# Side-chain substitutions in a minibinder against a Listeria YdhG-like protein

A tryptophan in a loop marks the binding site on the target, a YdhG-like domain-containing protein from Listeria. The binder is a helical miniprotein of 79 residues. All structures and outcomes here come from computational prediction, not from an assay.

Target sequence: MLNEIKTETVKAKFLSYSKEEQIKLLELRRILFHIAHLINPSEPLIESLKWGQPSYAMKGGTPVRLDSFGEKQVALFVHCQTHLIDHFRTIFGGELVFSGNRAIVFDVNAPLPEAAIQLCAEAAFTYHKKK

Starting design: HLTKLERFEARGNRFMQKFGAKHGKNHEKMFELIDYLDQIIELAKNGDFDEAEFKKLYSQFKSLAKKYDPENAAELADV

Predicted structure:
């Protein structure tokens, strides 16, 4: 899974996380690639390092970024100007934990709610396709 | 020679990596800084590159960076 990262600056960033954070962030990364493939298998999910954070973007969407977050937590970030976090909070507030106006936060010791994460990432990756 | 945009990206990435390592998980300050950096990148992608707006946004980024981390912000150069 770590060896699957082709962008050297992103791979170096993943190596910089604690082992617990790395494992959880790689799980999030897998989910992002999985949902991007389901949205459009012909459209690449572009992985890059933006301002020190692994960043994931596909045509027609807004970027999703990953990083460590607080003590023993990691986060998935969306662009605050989309107001997606307020929307997700309304739908998933009993299932996902949010911080501020752009972060979905996950404990490194807890299993990921994969279905909810997929729906949130799908909304970001199709953001400009929805009317 | 690196282009002006490539030099900006290199400086911004270096600063944000140091900021993250030094200030840990203060993501609200990180995102304020990142919002300026993202705006600059979007400006450069538009094809009608507005150098005055680029300088304004970069000056605002540098000012905020100096407020939050003056030691690491000293490495940022004028454009």
């Amino acid at each position: 899974m770590l060896n699957e990262i082709k962008t050297e600056t992103v791979k170096a960033k993943f190596l910089s996380y604690s082992k617990e954070e790395q494992i959880k962030l790689l799980e999030l990364r897998r989910i992002l690639f999985h949902i991007a493939h389901l949205i459009n298998p012909s459209e690449p999910l572009i992985e890059s390092l933006k301002w020190g954070q692994p960043s994931y973007a596909m045509k027609g969407g807004t970027p999703v970024r990953l990083d460590s977050f607080g003590e023993k937590q990691v986060a998935l970030f969306v662009h605050c100007q989309t107001h997606l976090i307020d929307h997700f909070r309304t739908i998933f507030g009993g299932e996902l934990v949010f911080s501020g106006n752009r972060a979905i936060v996950f404990d490194v010791n807890a299993p990921l709610p994969e279905a909810a994460i997929q729906l949130c990432a799908e909304a970001a990756f199709t953001y400009h396709k929805k009317k | 020679h690196l282009t002006k945009l490539e030099r900006f990206e290199a400086r911004g990435n270096r600063f944000m990596q140091k900021f993250g390592a030094k200030h840990g998980k203060n993501h609200e300050k990180m995102f304020e800084l990142i919002d300026y950096l993202d705006q600059i990148i979007e400006l450069a992608k538009n094809g009608d590159f507005d150098e005055a707006e680029f300088k304004k946004l970069y000056s605002q980024f540098k000012s905020l960076a100096k407020k939050y981390d003056p030691e690491n912000a000293a490495e940022l150069a004028d454009v």

Initially, binder helices 1 and 2 surround target Trp51, and helix 2 also meets the strands bearing target Arg65, Asp67, Phe69, Phe77 and Arg102. Each step applies script-chosen substitutions to the best design so far.

## 1. H27Y+M30R

In helix 2, binder His27 lies against target Asp67 and Phe69 and hydrogen-bonds to the Ser68 backbone, while binder Met30 grazes target Gln53 and Asp67. The variant's predicted affinity, set against the starting design, comes out ahead, and both substitutions are kept. Tyr27 covers target Ser68, Phe69 and Gly70, and Arg30 forms a salt bridge with target Asp67, despite nearing target Lys13. The larger ring, the charge pair or both may help.

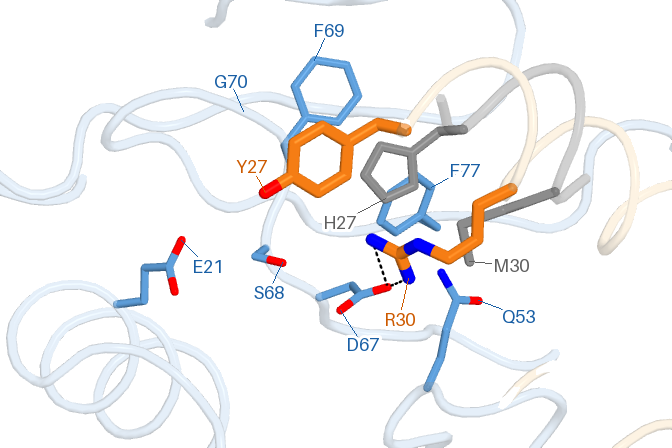
H27Y+M30R near target Asp67, Ser68, Phe69 and Gly70, with old side chains gray, new ones orange and target residues blue. These views use one predicted model apiece and draw its polar contacts as dashes; a bond that most other predictions lack is treated as absent in the text.

## 2. Q17E+I41E+E42A

Binder Gln17 has no steady partner, while Ile41 and Glu42 touch target Trp51 and His79, respectively. The modelled binder should bind more avidly than the best design so far, so all three carry forward. Glu41 still meets Trp51 and pairs with target Lys50, Ala42 touches target Gln81, and Glu17 stays free. The added salt bridge plausibly contributes.

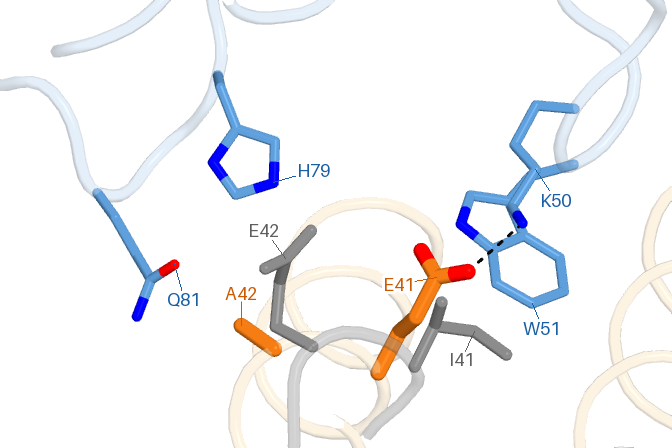
I41E+E42A with target Lys50, Trp51, His79 and Gln81.

## 3. K4M+L5Y

Binder Lys4 and Leu5, in helix 1, make no lasting target contact. With both replaced, the binder is predicted to underperform, and the pair is dropped. Tyr5 only brushes target Lys50, while binder Glu41 loses its packing against target Trp51, a possible cost.

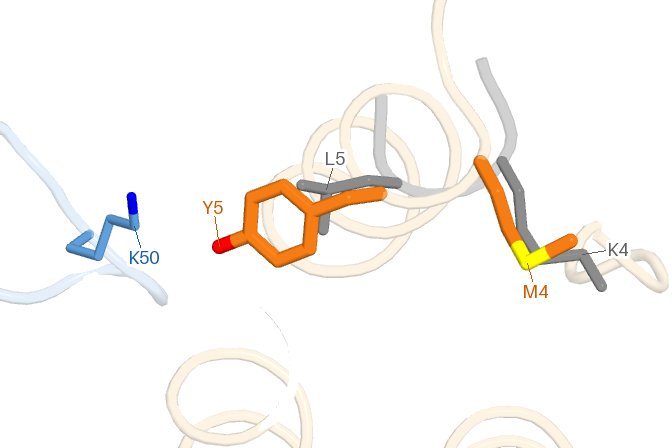
K4M+L5Y with target Lys50.

## 4. M16I+R30V+F31W

Binder Met16 rests on target Trp51, Arg30 pairs with target Asp67, and Phe31 meets target Phe77. The variant's computed affinity comes out far behind, and it is discarded. Trp31 reaches target Arg102 as well as Phe77, but Ile16 scarcely meets Trp51 and Val30 loses the salt bridge. The shorter, branched side chains probably lack the necessary reach.

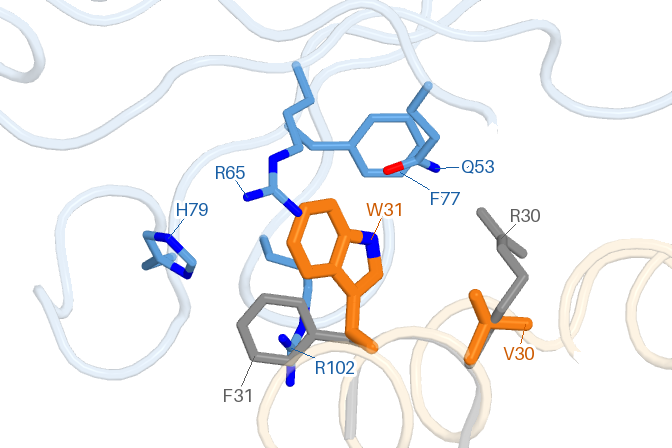
R30V+F31W near target Phe77 and Arg102, with the old binder laid onto the new pose.

## 5. K29Q

Binder Lys29, in helix 2, has no stable contact with the target. The binder with K29Q is expected to bind less avidly, so lysine stays. Gln29 finds no partner either, and the contacts leave the loss unexplained.

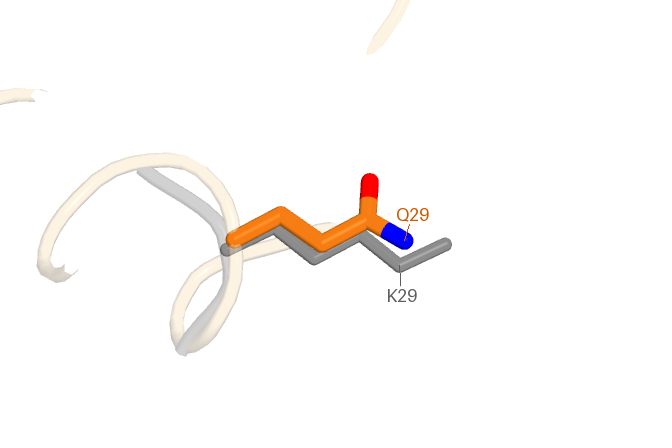
K29Q, with no target residue close enough to draw.

## 6. E9D

Binder Glu9, in helix 1, pairs with target Lys50 and leans on target Trp51. With E9D in place, the modelled binder appears to underperform, and the substitution is set aside. Asp9, one methylene shorter, keeps the salt bridge but leaves the tryptophan, which may matter in this background.

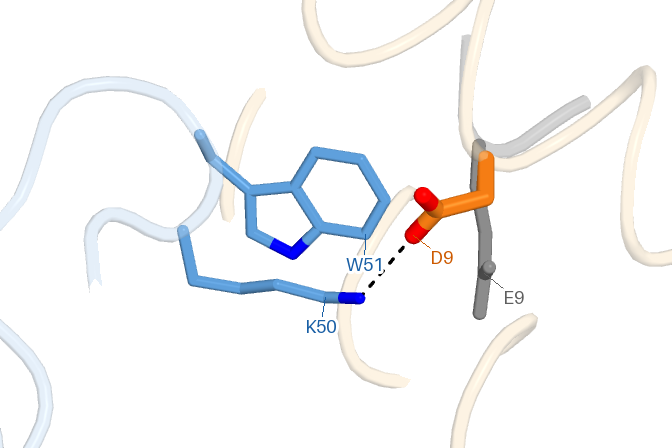
E9D with target Lys50 and Trp51.

## 7. Y27M+E41D+A42R

Binder Tyr27 contacts target Phe69 and Gly70, Glu41 meets target Lys50 and Trp51, and Ala42 touches target Gln81. Predicted affinity comes out behind the best design so far, and none is kept. Met27 holds only Phe69, Asp41 retains both partners, and Arg42 hydrogen-bonds to target His79. Binder Asp38 also loses a salt bridge to target Arg102; this or the missing ring could be responsible.

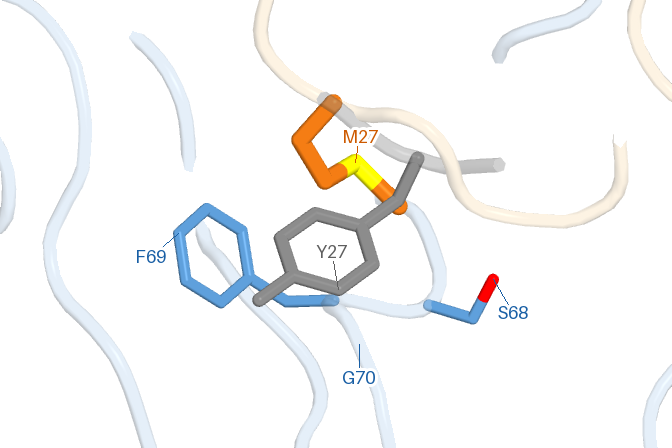
Y27M with target Ser68, Phe69 and Gly70.

## 8. G12N+M16Y+A42K

Binder Gly12 skims target Trp51, Met16 presses against it, and Ala42 meets target Gln81. The variant is predicted to bind far less avidly and is rejected. It cannot be placed reliably on the target, so its contacts are unknown. Larger side chains at binder positions 12 and 16 might crowd the tryptophan.

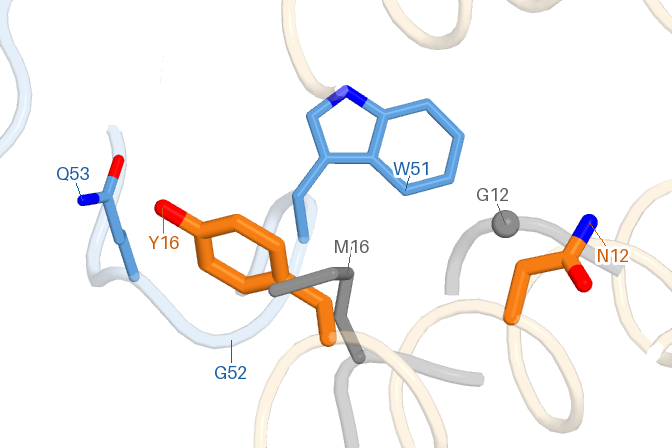
G12N+M16Y with target Trp51, Gly52 and Gln53.

## 9. L43V

Binder Leu43, in helix 2, makes no persistent target contact. With L43V in place, the binder is predicted to outbind the best design so far, and valine is adopted. Val43 is equally uninvolved, so the contacts do not explain the gain.

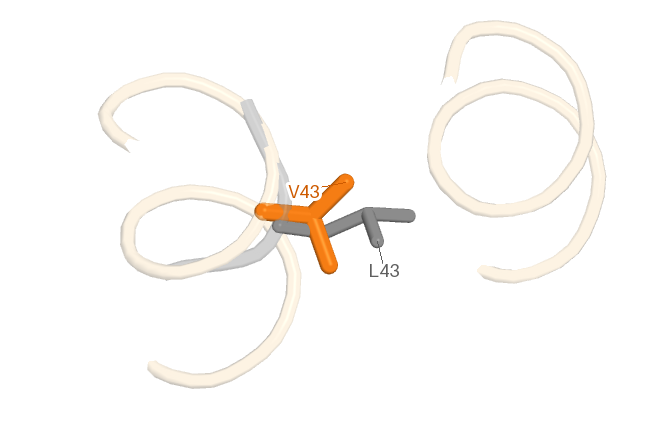
L43V, with no target residue near enough to show.

## 10. D35S+D38G

Binder Asp35 pairs with target Arg102, while Asp38 bridges target Arg65 and Arg102 and hydrogen-bonds to target Trp51. The variant's computed affinity falls far behind, and both aspartates stay. Ser35 only grazes target Cys80 and Arg102, and Gly38 makes a backbone hydrogen bond to target His79. Depriving the arginines of these acidic partners is the likely cost.

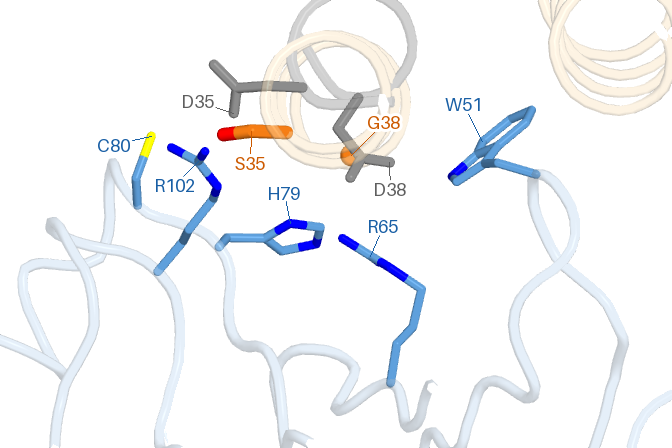
D35S+D38G with target Trp51, Arg65, His79 and Arg102.

## 11. N13Q+R30Q+K62R

Binder Asn13 lies against target Trp51 and hydrogen-bonds to its backbone, Arg30 pairs with target Asp67, and Lys62, in helix 3, has no target partner. The modelled variant should bind far less avidly and is dropped. Gln13 loses the hydrogen bond, Gln30 loses the salt bridge, and Arg62 stays free. The longer amide at 13 may fit poorly, and a neutral one at 30 cannot replace the charge.

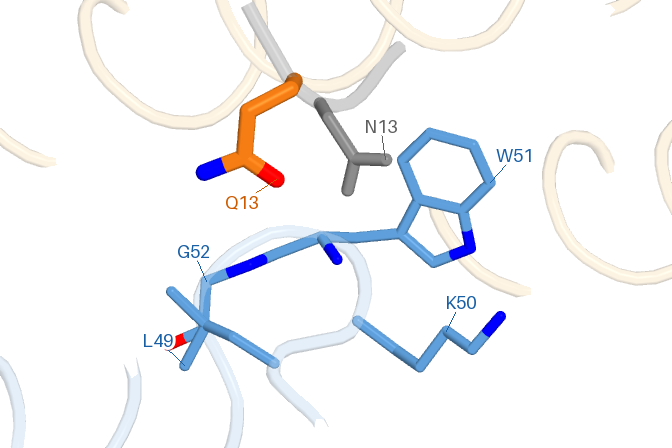
N13Q with target Leu49, Lys50, Trp51 and Gly52.

## 12. E9D+G24P+N46S

Binder Glu9 contacts target Lys50 and Trp51, whereas binder loop residues Gly24 and Asn46 have no steady partners. With all three replaced, the binder is predicted to outbind the best design so far, and the set is kept. Asp9 retains only Lys50, and Pro24 and Ser46 stay off the target. Binder Arg30 gains a hydrogen bond to target Ser68, and the like-charge approaches of Arg30 to target Lys13 and binder Lys45 to target Lys50 disappear. Since E9D alone fares worse in step 6, the loop changes may be helping, perhaps through proline's rigidity, although the background now also includes Val43.

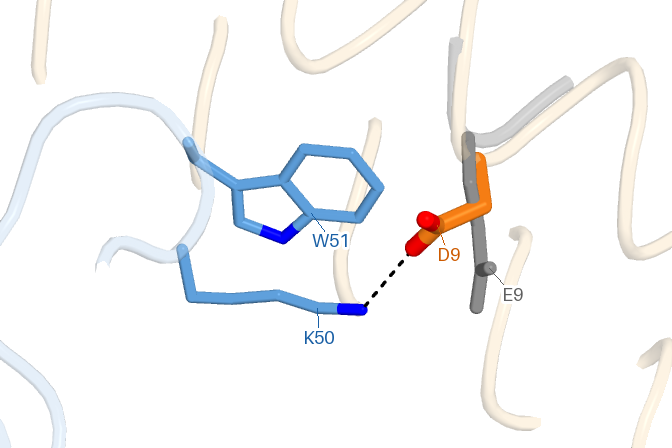
E9D beside target Lys50 and Trp51.

## 13. F8H+D9L+D35E

Binder Phe8 sits against target Trp51, while Asp9 and Asp35 pair with target Lys50 and Arg102, respectively. Predicted affinity comes out behind, and the variant is discarded. His8 loses contact, Leu9 trades its salt bridge for packing against Trp51, and Glu35 retains Arg102. The new packing apparently cannot offset the lost aromatic contact and charge pair.

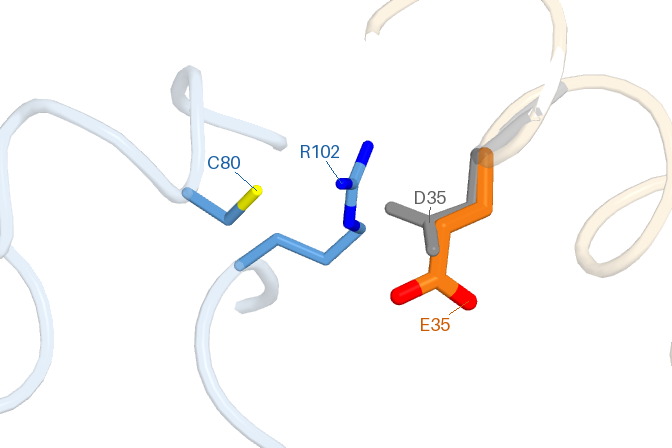
D35E with target Cys80 and Arg102.

## 14. L2M+L5Y+A10L

Binder Leu2, Leu5 and Ala10, near the N-terminus, lack steady target contacts. The variant is expected to bind about as avidly as the best design so far, which stands. Only Tyr5 reaches the target, brushing Lys50, probably too lightly to matter.

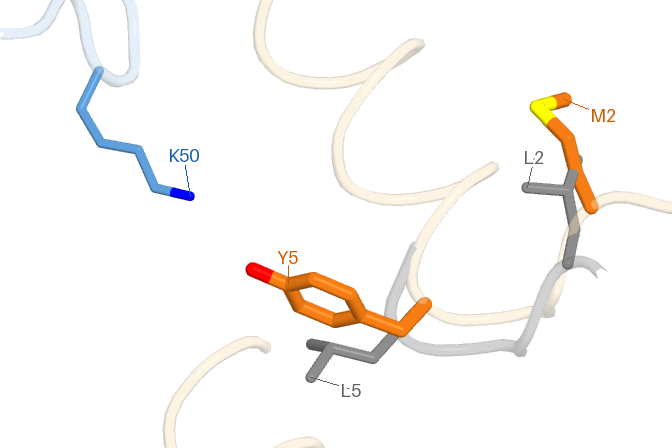
L2M+L5Y with target Lys50.

## 15. A44G

Binder Ala44, late in helix 2, has no target partner. With A44G in place, the modelled binder appears roughly to match the best design so far, and alanine stays. Gly44 also makes no contact, and its flexibility seems tolerated near the helix end.

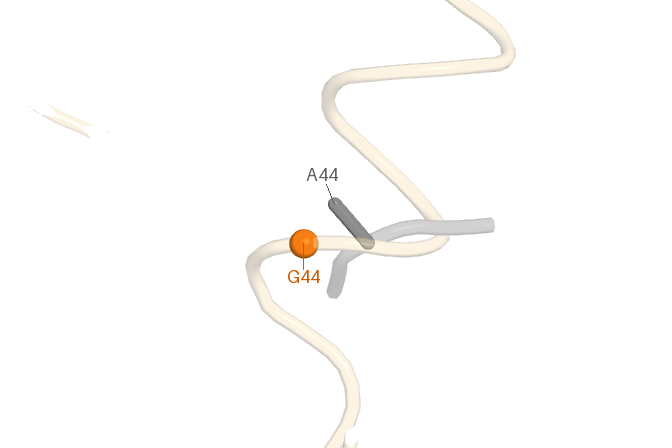
A44G, with no target residue within drawing range.

## 16. L5Y+A10L+A77K

Binder Leu5, Ala10 and the loop residue Ala77 make no lasting target contact. Computed affinity comes out about even, and nothing carries forward. Tyr5 again grazes target Lys50, while Leu10 and Lys77 remain free. The two neutral results with L5Y suggest that the loss in step 3 reflects K4M or the earlier background.

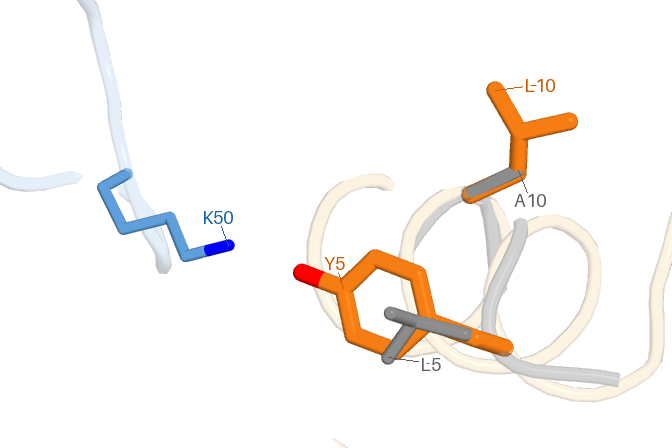
L5Y+A10L with target Lys50.

## 17. D9P+E17D+Y27Q

Binder Asp9 pairs with target Lys50, Glu17 now rests on target Leu49, and Tyr27 spans target Ser68 to Gly70. The variant is predicted to bind far less avidly and is rejected. Pro9 loses the salt bridge, Asp17 leaves Leu49, and Gln27 makes only glancing contacts. Each loss may contribute, and proline could also distort helix 1.

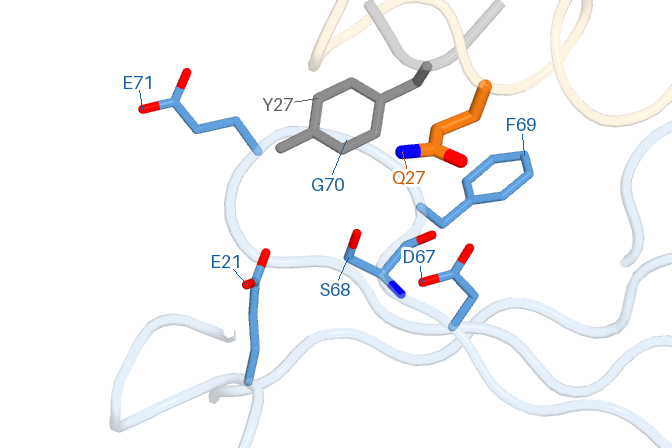
Y27Q with target Asp67, Ser68, Phe69 and Gly70.

## 18. Y27S

Binder Tyr27 lies across target Ser68, Phe69 and Gly70. With Y27S in place, the binder is predicted to underperform by a wide margin, so tyrosine stays. Ser27 makes no steady contact, although binder Asn26 now meets Phe69, and binder Arg30 loses its hydrogen bond to Ser68. Serine is probably too small to cover this strand.

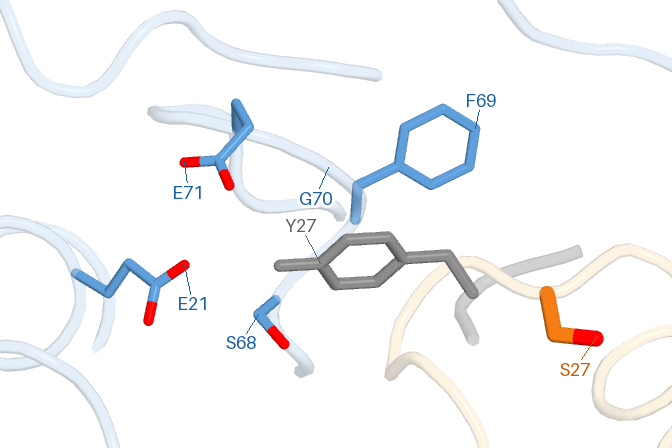
Y27S with target Ser68, Phe69 and Gly70.

## The final design

The best design overall comes from step 12 and carries E9D+Q17E+G24P+H27Y+M30R+I41E+E42A+L43V+N46S. It is predicted to bind far better than the starting design, with a confidently modelled interface.

Final sequence: HLTKLERFDARGNRFMEKFGAKHPKNYEKRFELIDYLDQIEAVAKSGDFDEAEFKKLYSQFKSLAKKYDPENAAELADV

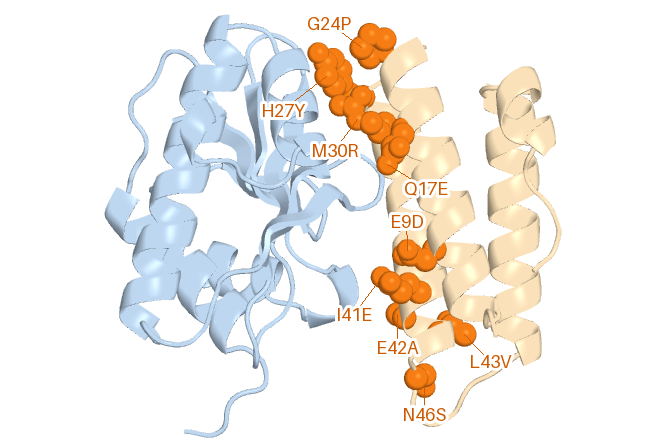
The final complex, with the target pale blue, the binder pale orange and side chains that differ from the start as orange spheres.

## What this target wants from a binder

The predictions favor enclosing target Trp51 with hydrophobic binder residues Phe8, Met16, Ile34 and Leu37, with hydrogen bonds from Asn13 and Asp38. They also favor complementary charges: acids at binder positions 35 and 38 for target Arg102 and Arg65, acids at 9 and 41 for target Lys50, and arginine at 30 for target Asp67. Most of these preferences are inferred from combined substitutions. Tyrosine at binder position 27, its broad ring covering target Ser68 to Gly70, also has support from a single substitution.

The predictions disfavor variants that remove that ring, neutralize the charge pairs, enlarge binder residues 12, 13 or 16 beside the tryptophan, or put proline within helix 1. Positions without target contacts, such as 29 and 43, can still shift predicted affinity either way and should not be assumed neutral.